The target is a bifunctional 4-hydroxy-2-oxoglutarate aldolase/2-dehydro-3-deoxy-phosphogluconate aldolase from Flavobacteriales.

Target sequence: MSRKLIKHSIKKNVLLIPGCFTPSDVNLAFQSGLNLVKIFPADALGKNYIKSIQPVFPGMDFMPTGGVNADVEDINEWFKGGAIAVGLGSSLVKSGITEKELTEKVENLLQQLNQN

Starting minibinder sequence: MYVILGFTKRGKPRVELVHDPDEGYVVNVYDEDGNLLEVFYADTLKEAVRVYMRKLKEYDIDPSDVEFIIVKED

Predicted structure:
Amino acid sequence: MSRKLIKHSIKKNVLLIPGCFTPSDVNLAFQSGLNLVKIFPADALGKNYIKSIQPVFPGMDFMPTGGVNADVEDINEWFKGGAIAVGLGSSLVKSGITEKELTEKVENLLQQLNQN
Amino acid sequence: MYVILGFTKRGKPRVELVHDPDEGYVVNVYDEDGNLLEVFYADTLKEAVRVYMRKLKEYDIDPSDVEFIIVKED
């Protein structure tokens, strides 16, 4: 799936992307014709999970979510591991965050990602 | 190169912050049926985040229900 098409799928259907933990979970999505799944919780599964499972499900793309740190090193390790996207929750947006804090975190992250 | 999408994980309505290199910053509000209720365009991330946070407050959405997605573009 092209990156442009993946972006449109995420924008349109983000709440419909199934969360998967086991190969059986991924297989259900695969047999249903889906081309993108979340893996959750990603930190428990580890950065080698996608490379290990992807050959079993040709054409499936993976988005780790749950425990992905909002820092360039961690995010890039997931991308090196085969992810086409990452989901950031409490590591980026925590209860009590201000507009200024969120803006600064996202700007810094984008700047660092664009430098690599 | 990288796109950040801000979403709520559950609840209604749904509030999104989208950054697209081609389209800029957009904040969208959808009702529980998925109909687009509001659209806000912003020239900067700062303004987009301001609108986004105001909409989260307006709809009593906890920031802990938010998920940002970064997509690797080539």
């Amino acid at each position: 799936m092209s990156r442009k098409l993946i972006k449109h799928s995420i924008k349109k259907n983000v709440l419909l992307i199934p969360g998967c933990f086991t190969p059986s979970d991924v297989n259900l999505a695969f047999q249903s014709g889906l081309n993108l799944v979340k893996i959750f919780p990603a930190d428990a599964l580890g950065k080698n999970y996608i490379k290990s499972i992807q050959p079993v499900f040709p054409g499936m793309d993976f988005m780790p979510t749950g425990g992905v740190n909002a820092d360039v090193e961690d995010i890039n390790e997931w991308f090196k591991g085969g992810a086409i996207a990452v989901g950031l929750g409490s590591s980026l947006v925590k209860s009590g965050i201000t507009e200024k804090e969120l803006t600064e975190k996202v700007e810094n992250l984008l700047q660092q990602l664009n430098q690599n | 190169m990288y796109v950040i999408l801000g979403f709520t994980k559950r609840g209604k309505p749904r509030v999104e912050l989208v950054h697209d290199p081609d389209e800029g910053y957009v904040v969208n509000v959808y009702d529980e049926d998925g109909n687009l209720l509001e659209v806000f365009y912003a020239d900067t991330l700062k303004e987009a985040v301001r609108v986004y946070m105001r909409k989260l407050k307006e709809y009593d959405i906890d920031p802990s229900d938010v998920e940002f997605i970064i997509v690797k573009e080539d």

Every structure and binding outcome described here comes from computation, not from experiment.

Trial 1 made the binder mutations L5R/V49I and gave a predicted gain. On the first strand, L5 had rested against target I10 and K11, whereas arginine hydrogen-bonded to the backbone of I10, K11 and K12. In the binder's helix, the larger I49 kept target L102 and exchanged E99 for T103 and V106, plausibly filling that surface better. Either mutation could have been responsible, and both entered the running best.

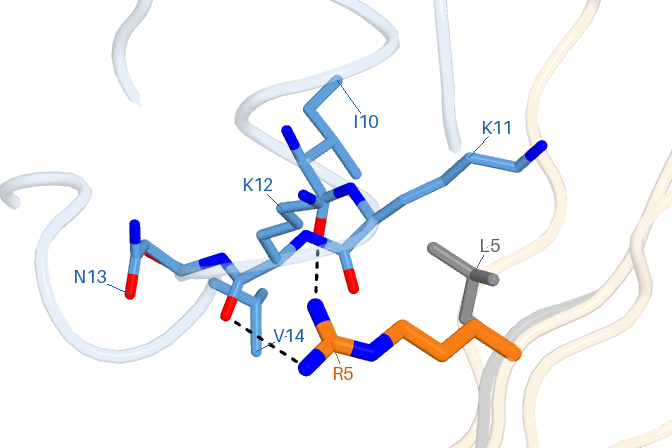
L5R beside target I10 through V14, with the old side chain gray, the new one orange and target residues blue. The close-ups each come from a single predicted structure, whose polar contacts are dashed; the text goes by what most predictions agree on, which may be fewer bonds.

Trial 2, R5Y/I49Q, ranked far worse. Tyrosine lay against target K7 and K11 without arginine's backbone hydrogen bonds. Glutamine kept target T103 but lost L102 and V106. A polar amide probably suited that hydrophobic patch poorly, although the pair of mutations left the blame unresolved.

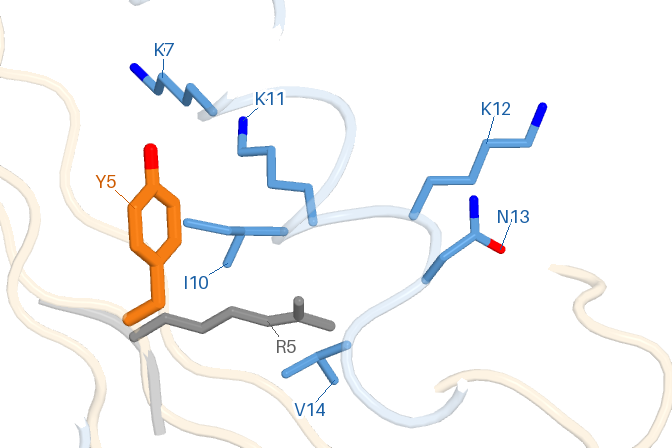
R5Y with target K7 and I10 through V14.

In trial 3, Y30F left the ranking about the same. Neither ring, on the binder's third strand, held a steady target contact, so removing the hydroxyl had no direct cost. As with every tie, the running best was retained.

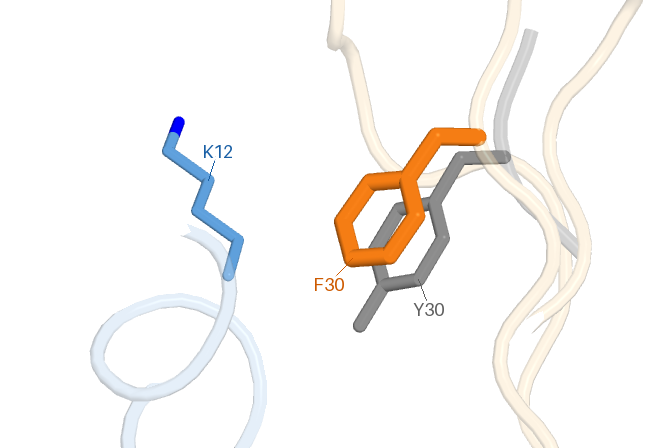
Y30F near target K12.

Trial 4 tried R5K/I70V, with no clear predicted change. Lysine only grazed the target, suggesting that arginine's hydrogen bonds were dispensable. On the fifth strand, V70 lost target L88 and L113 but touched F79 and V86 and kept its backbone bond to V86. Both isoleucine and valine are beta-branched residues that favor strands, which may explain the tolerance.

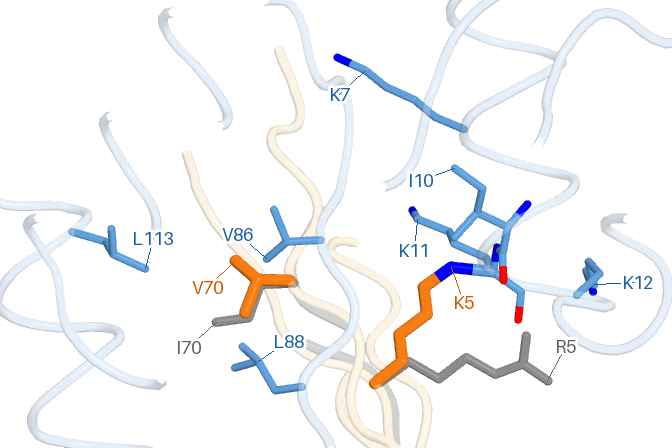
I70V and R5K with target K7, I10, K11, K12, V86, L88 and L113.

Trial 5, V3M/H19N, also ranked level with the running best. On the first strand, V3 had only brushed target K11 and L110, and the longer methionine merely skimmed L110. Binder position 19, on the second strand, had no lasting contact in either form.

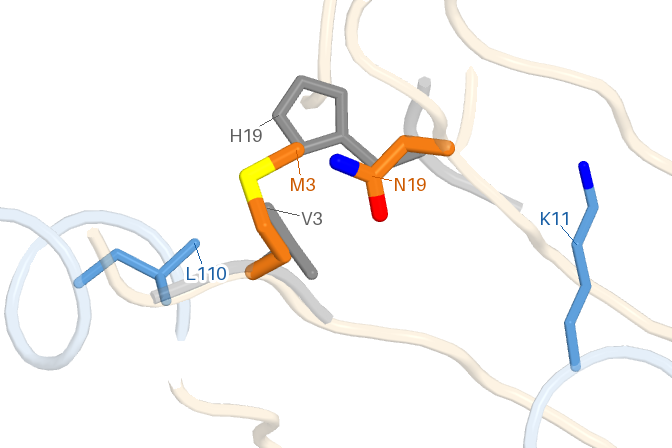
V3M and H19N with target K11 and L110.

Trial 6 introduced H19Y alone, and predicted binding was essentially unchanged. Like histidine and asparagine, tyrosine found no steady partner on the target, so its larger aromatic surface went unused.

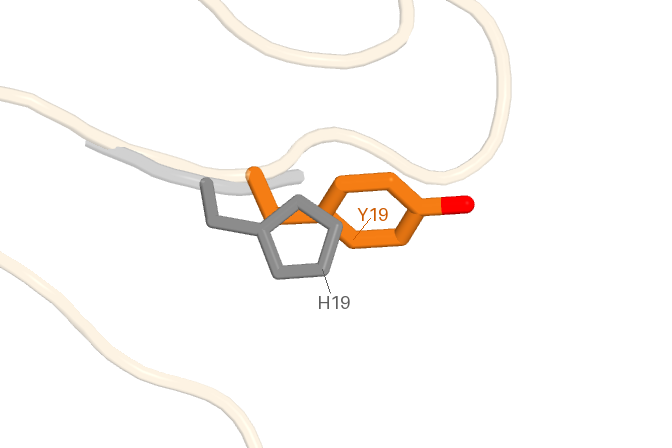
H19Y, with no target residue close enough to draw.

In trial 7, F68Y was predicted to impair binding. This fifth-strand residue paired its backbone with target L88 and set its ring against L92, V93 and L102. Tyrosine kept the pairing and leaned against L88, but lost L102, while binder R5 lost its hydrogen bonds to the target backbone. The added hydroxyl was probably unwelcome among these nonpolar side chains, since burying a polar group without a partner is costly.

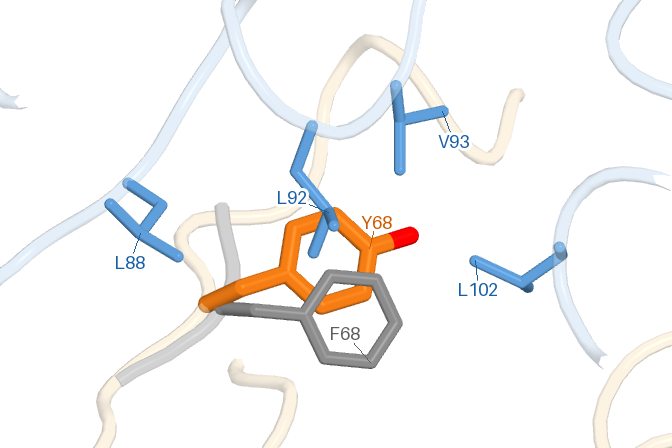
F68Y among target L88, L92, V93 and L102.

Trial 8 combined K46Y/I70V and ranked about the same. In the helix, tyrosine kept the lysine's contact with target T103 and added E99. V70 again preserved the strand pairing while giving up target L88 and L113. A second tie involving valine suggested that this position could spare a methyl group.

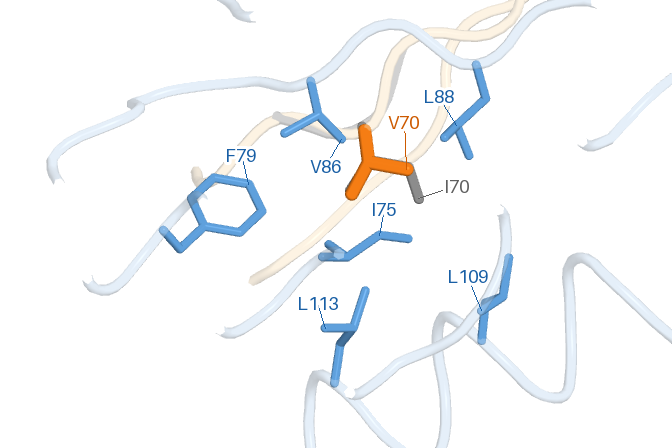
I70V with target I75, F79, V86, L88, L109 and L113.

Trial 9, I49M/F68Y, produced a predicted loss. The flexible methionine kept target L102 and T103 but missed V106, and Y68 again lost target L102. Because F68Y had already ranked worse alone, this result could not establish that methionine was harmful.

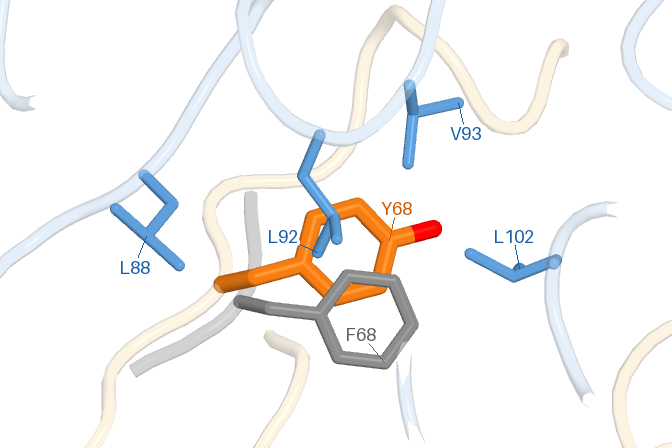
F68Y beside target L88, L92, V93 and L102.

Trial 10 made T8V/V18D, which ranked better. On the second strand, V18 had lacked a steady contact, but aspartate formed a salt bridge with target K11, in a lysine-rich helix. The loop mutation T8V removed only a glancing contact with target L15. Elsewhere, binder D62, P63 and E67 engaged target S95, I97 and K38, respectively, while binder R5 lost its backbone-directed hydrogen bonds. The D18 charge pair was a plausible cause, though it was not isolated. Both mutations were carried forward.

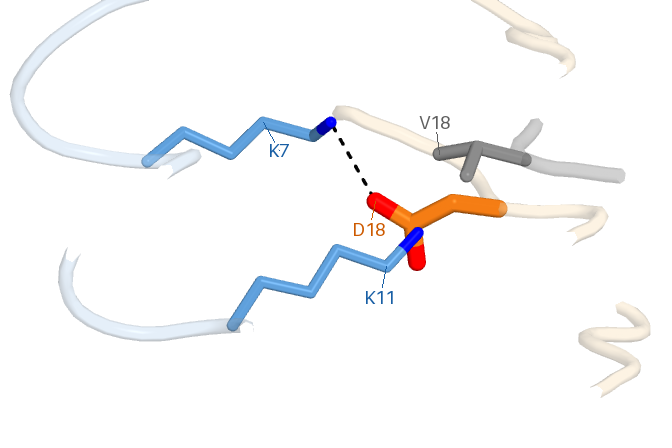
V18D with target K7 and K11.

In trial 11, F7M/E23D made little difference to the ranking. On the first strand, methionine retained phenylalanine's contact with target L15 and added V14, so a ring appeared unnecessary. Shortening the third-strand acid cost only a faint contact with target K4.

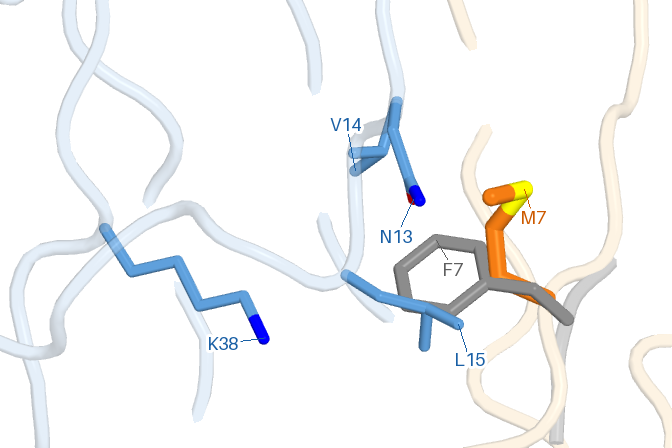
F7M with target N13, V14, L15 and K38.

Trial 12, Y30S/Y41D, was predicted to impair binding. In the current running best, Y30 touched and hydrogen-bonded to target H8, and serine did neither. Position 41, on the fourth strand, had no steady target contact before or after. Contacts with target I97, K38 and L109 also disappeared. Replacing two aromatics with small polar residues may have unsettled the binder's sheet, but their separate effects were unknown.

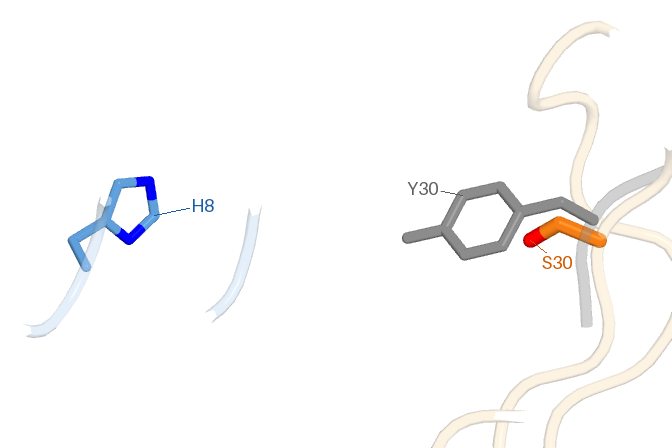
Y30S beside target H8.

Trial 13 placed L45P in the helix and ranked about the same. Leucine had touched target V106, E107 and L110, whereas proline reached only L110. New contacts from binder K46 and R54 to target E107 and E99 may have compensated. Proline often disrupts helices, so this tolerance should not be generalized.

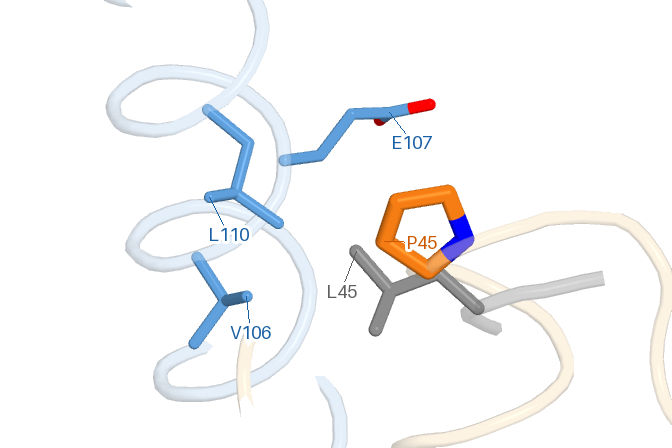
L45P with target V106, E107 and L110.

Trial 14 tested F68W, a predicted gain. Tryptophan retained the backbone bond to target L88 and the same neighbors, L92, V93 and L102. Elsewhere, binder S64 gained target S95 and binder M53 lost target I97. With the ring's partners unchanged, the contacts alone did not explain the gain. The broad, mostly nonpolar indole may have filled the site more fully, and unlike tyrosine it kept L102. F68W joined the running best.

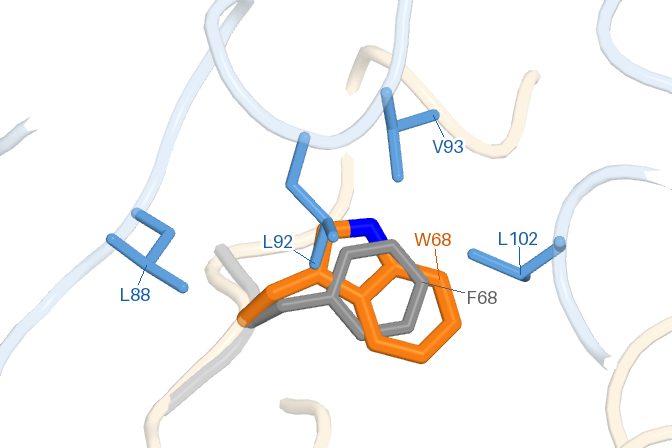
F68W among target L88, L92, V93 and L102.

In trial 15, N28E/Y30F was neutral in the ranking. N28 had lacked a steady partner and Y30 now only grazed target H8; both third-strand replacements just brushed target S9. The binder shifted and its D18 no longer nestled against target K11, without evident cost.

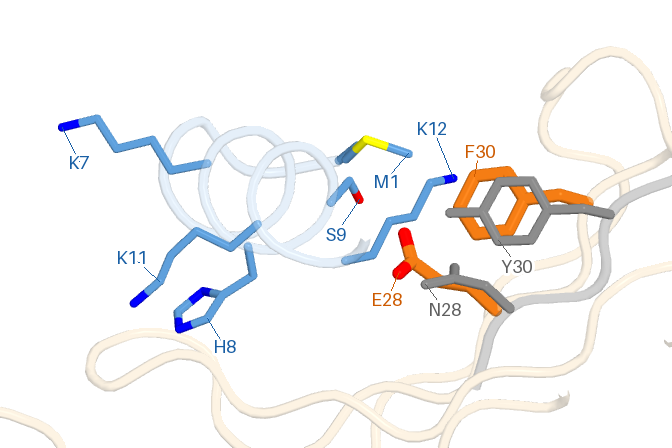
Y30F and N28E with target M1, K7, H8, S9, K11 and K12.

Trial 16, M53N, ranked worse. Methionine had extended from the helix to lie against target E99 and L102. The shorter asparagine hydrogen-bonded to E99 but lost L102, and binder D62 lost its hold on target S95. A hydrogen bond that must compete with water apparently could not replace the nonpolar contact.

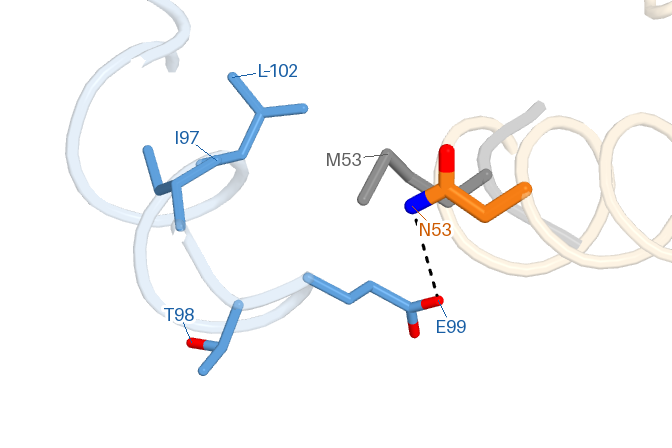
M53N with target I97, T98, E99 and L102.

Trial 17 made R14I/L45I, and predicted binding held steady. Position 14, on the second strand, gave up only a marginal contact with target L15. I45 kept target V106 and E107 but lost L110, as did binder I4 and I70. Together with L45P, this suggested that the exact shape at position 45 mattered little.

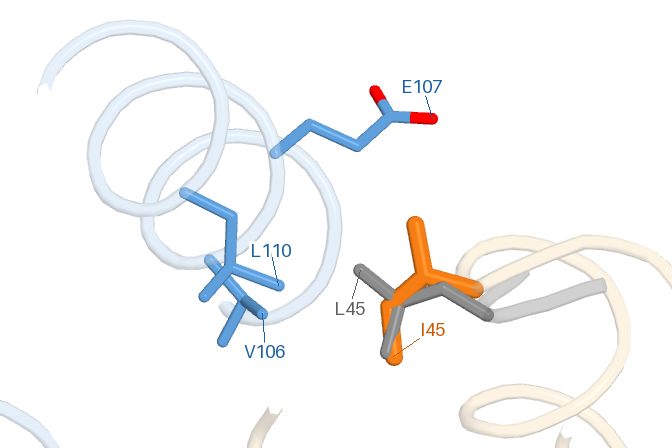
L45I with target V106, E107 and L110.

Trial 18 applied Y30F alone to the current running best and again ranked about the same. The slight contact with target H8 vanished, as did that between binder S64 and target S95. The hydroxyl appeared dispensable when the ring remained.

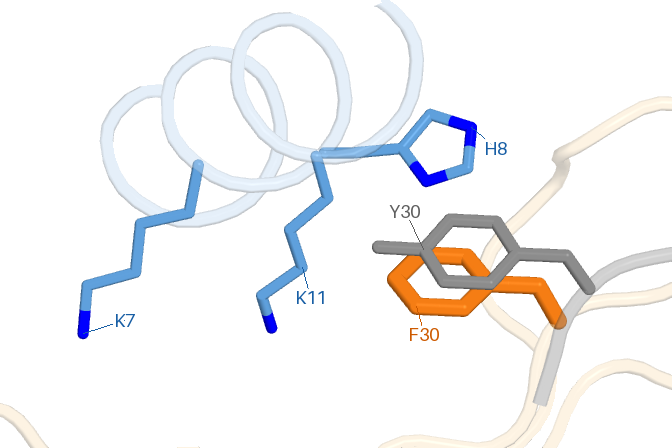
Y30F with target K7, H8 and K11.

In trial 19, K72P brought neither a predicted gain nor a loss. On the fifth strand, proline kept the contact with target F79, but the backbone bond to target I84 disappeared, consistent with proline's lack of an amide hydrogen. This end of the pairing may have been able to fray at little cost.

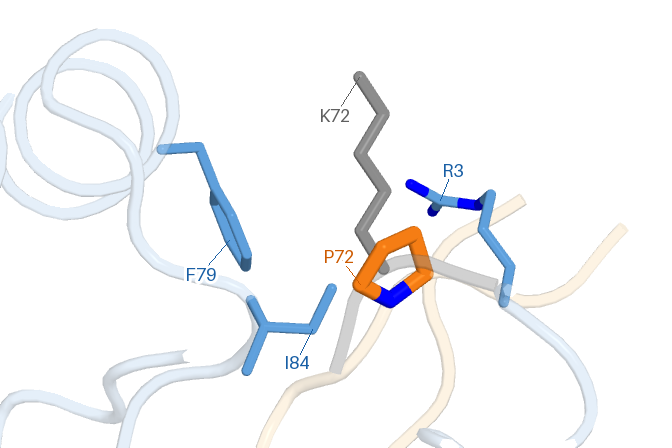
K72P with target R3, F79 and I84.

The overall best was the design from trial 14, carrying L5R/T8V/V18D/V49I/F68W. It ranked far better than the start, and its interface was predicted with confidence.

Final sequence: MYVIRGFVKRGKPRVELDHDPDEGYVVNVYDEDGNLLEVFYADTLKEAIRVYMRKLKEYDIDPSDVEWIIVKED

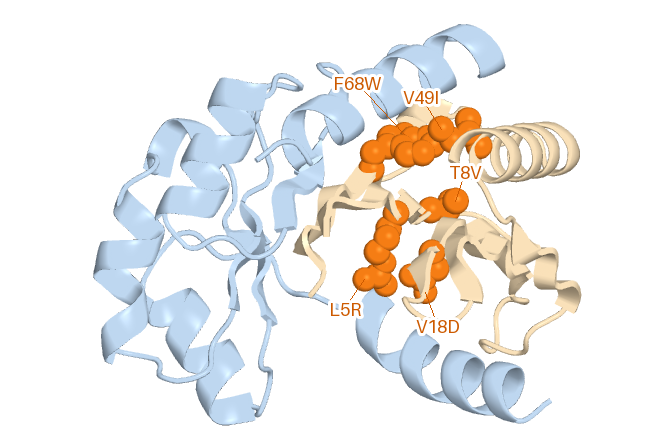
The final complex, with the target pale blue, the binder pale orange and side chains that differ from the start as orange spheres.

For this target, the predictions favored a binder strand whose positions 68, 70 and 72 paired with the backbone of target L88, V86 and I84, although the last bond was expendable. Position 68 did best with a large, mostly nonpolar ring against target L92, V93 and L102, and tryptophan there was the only gain traced to a single mutation. Position 70 accepted isoleucine or valine. On the binder's helix, the favored designs had hydrophobic side chains reaching target L102, with isoleucine at 49 and methionine at 53. An acid at binder position 18, facing target K11, also accompanied a gain, though D18, I49 and R5 were each supported only by paired mutations.

Binder positions 19 and 45 tolerated varied replacements without benefit. The predictions argued against tyrosine at 68 and asparagine at 53, and against the combinations R5Y/I49Q and Y30S/Y41D. Above all, they favored keeping nonpolar contact around target L102 over introducing polar groups that gave it up.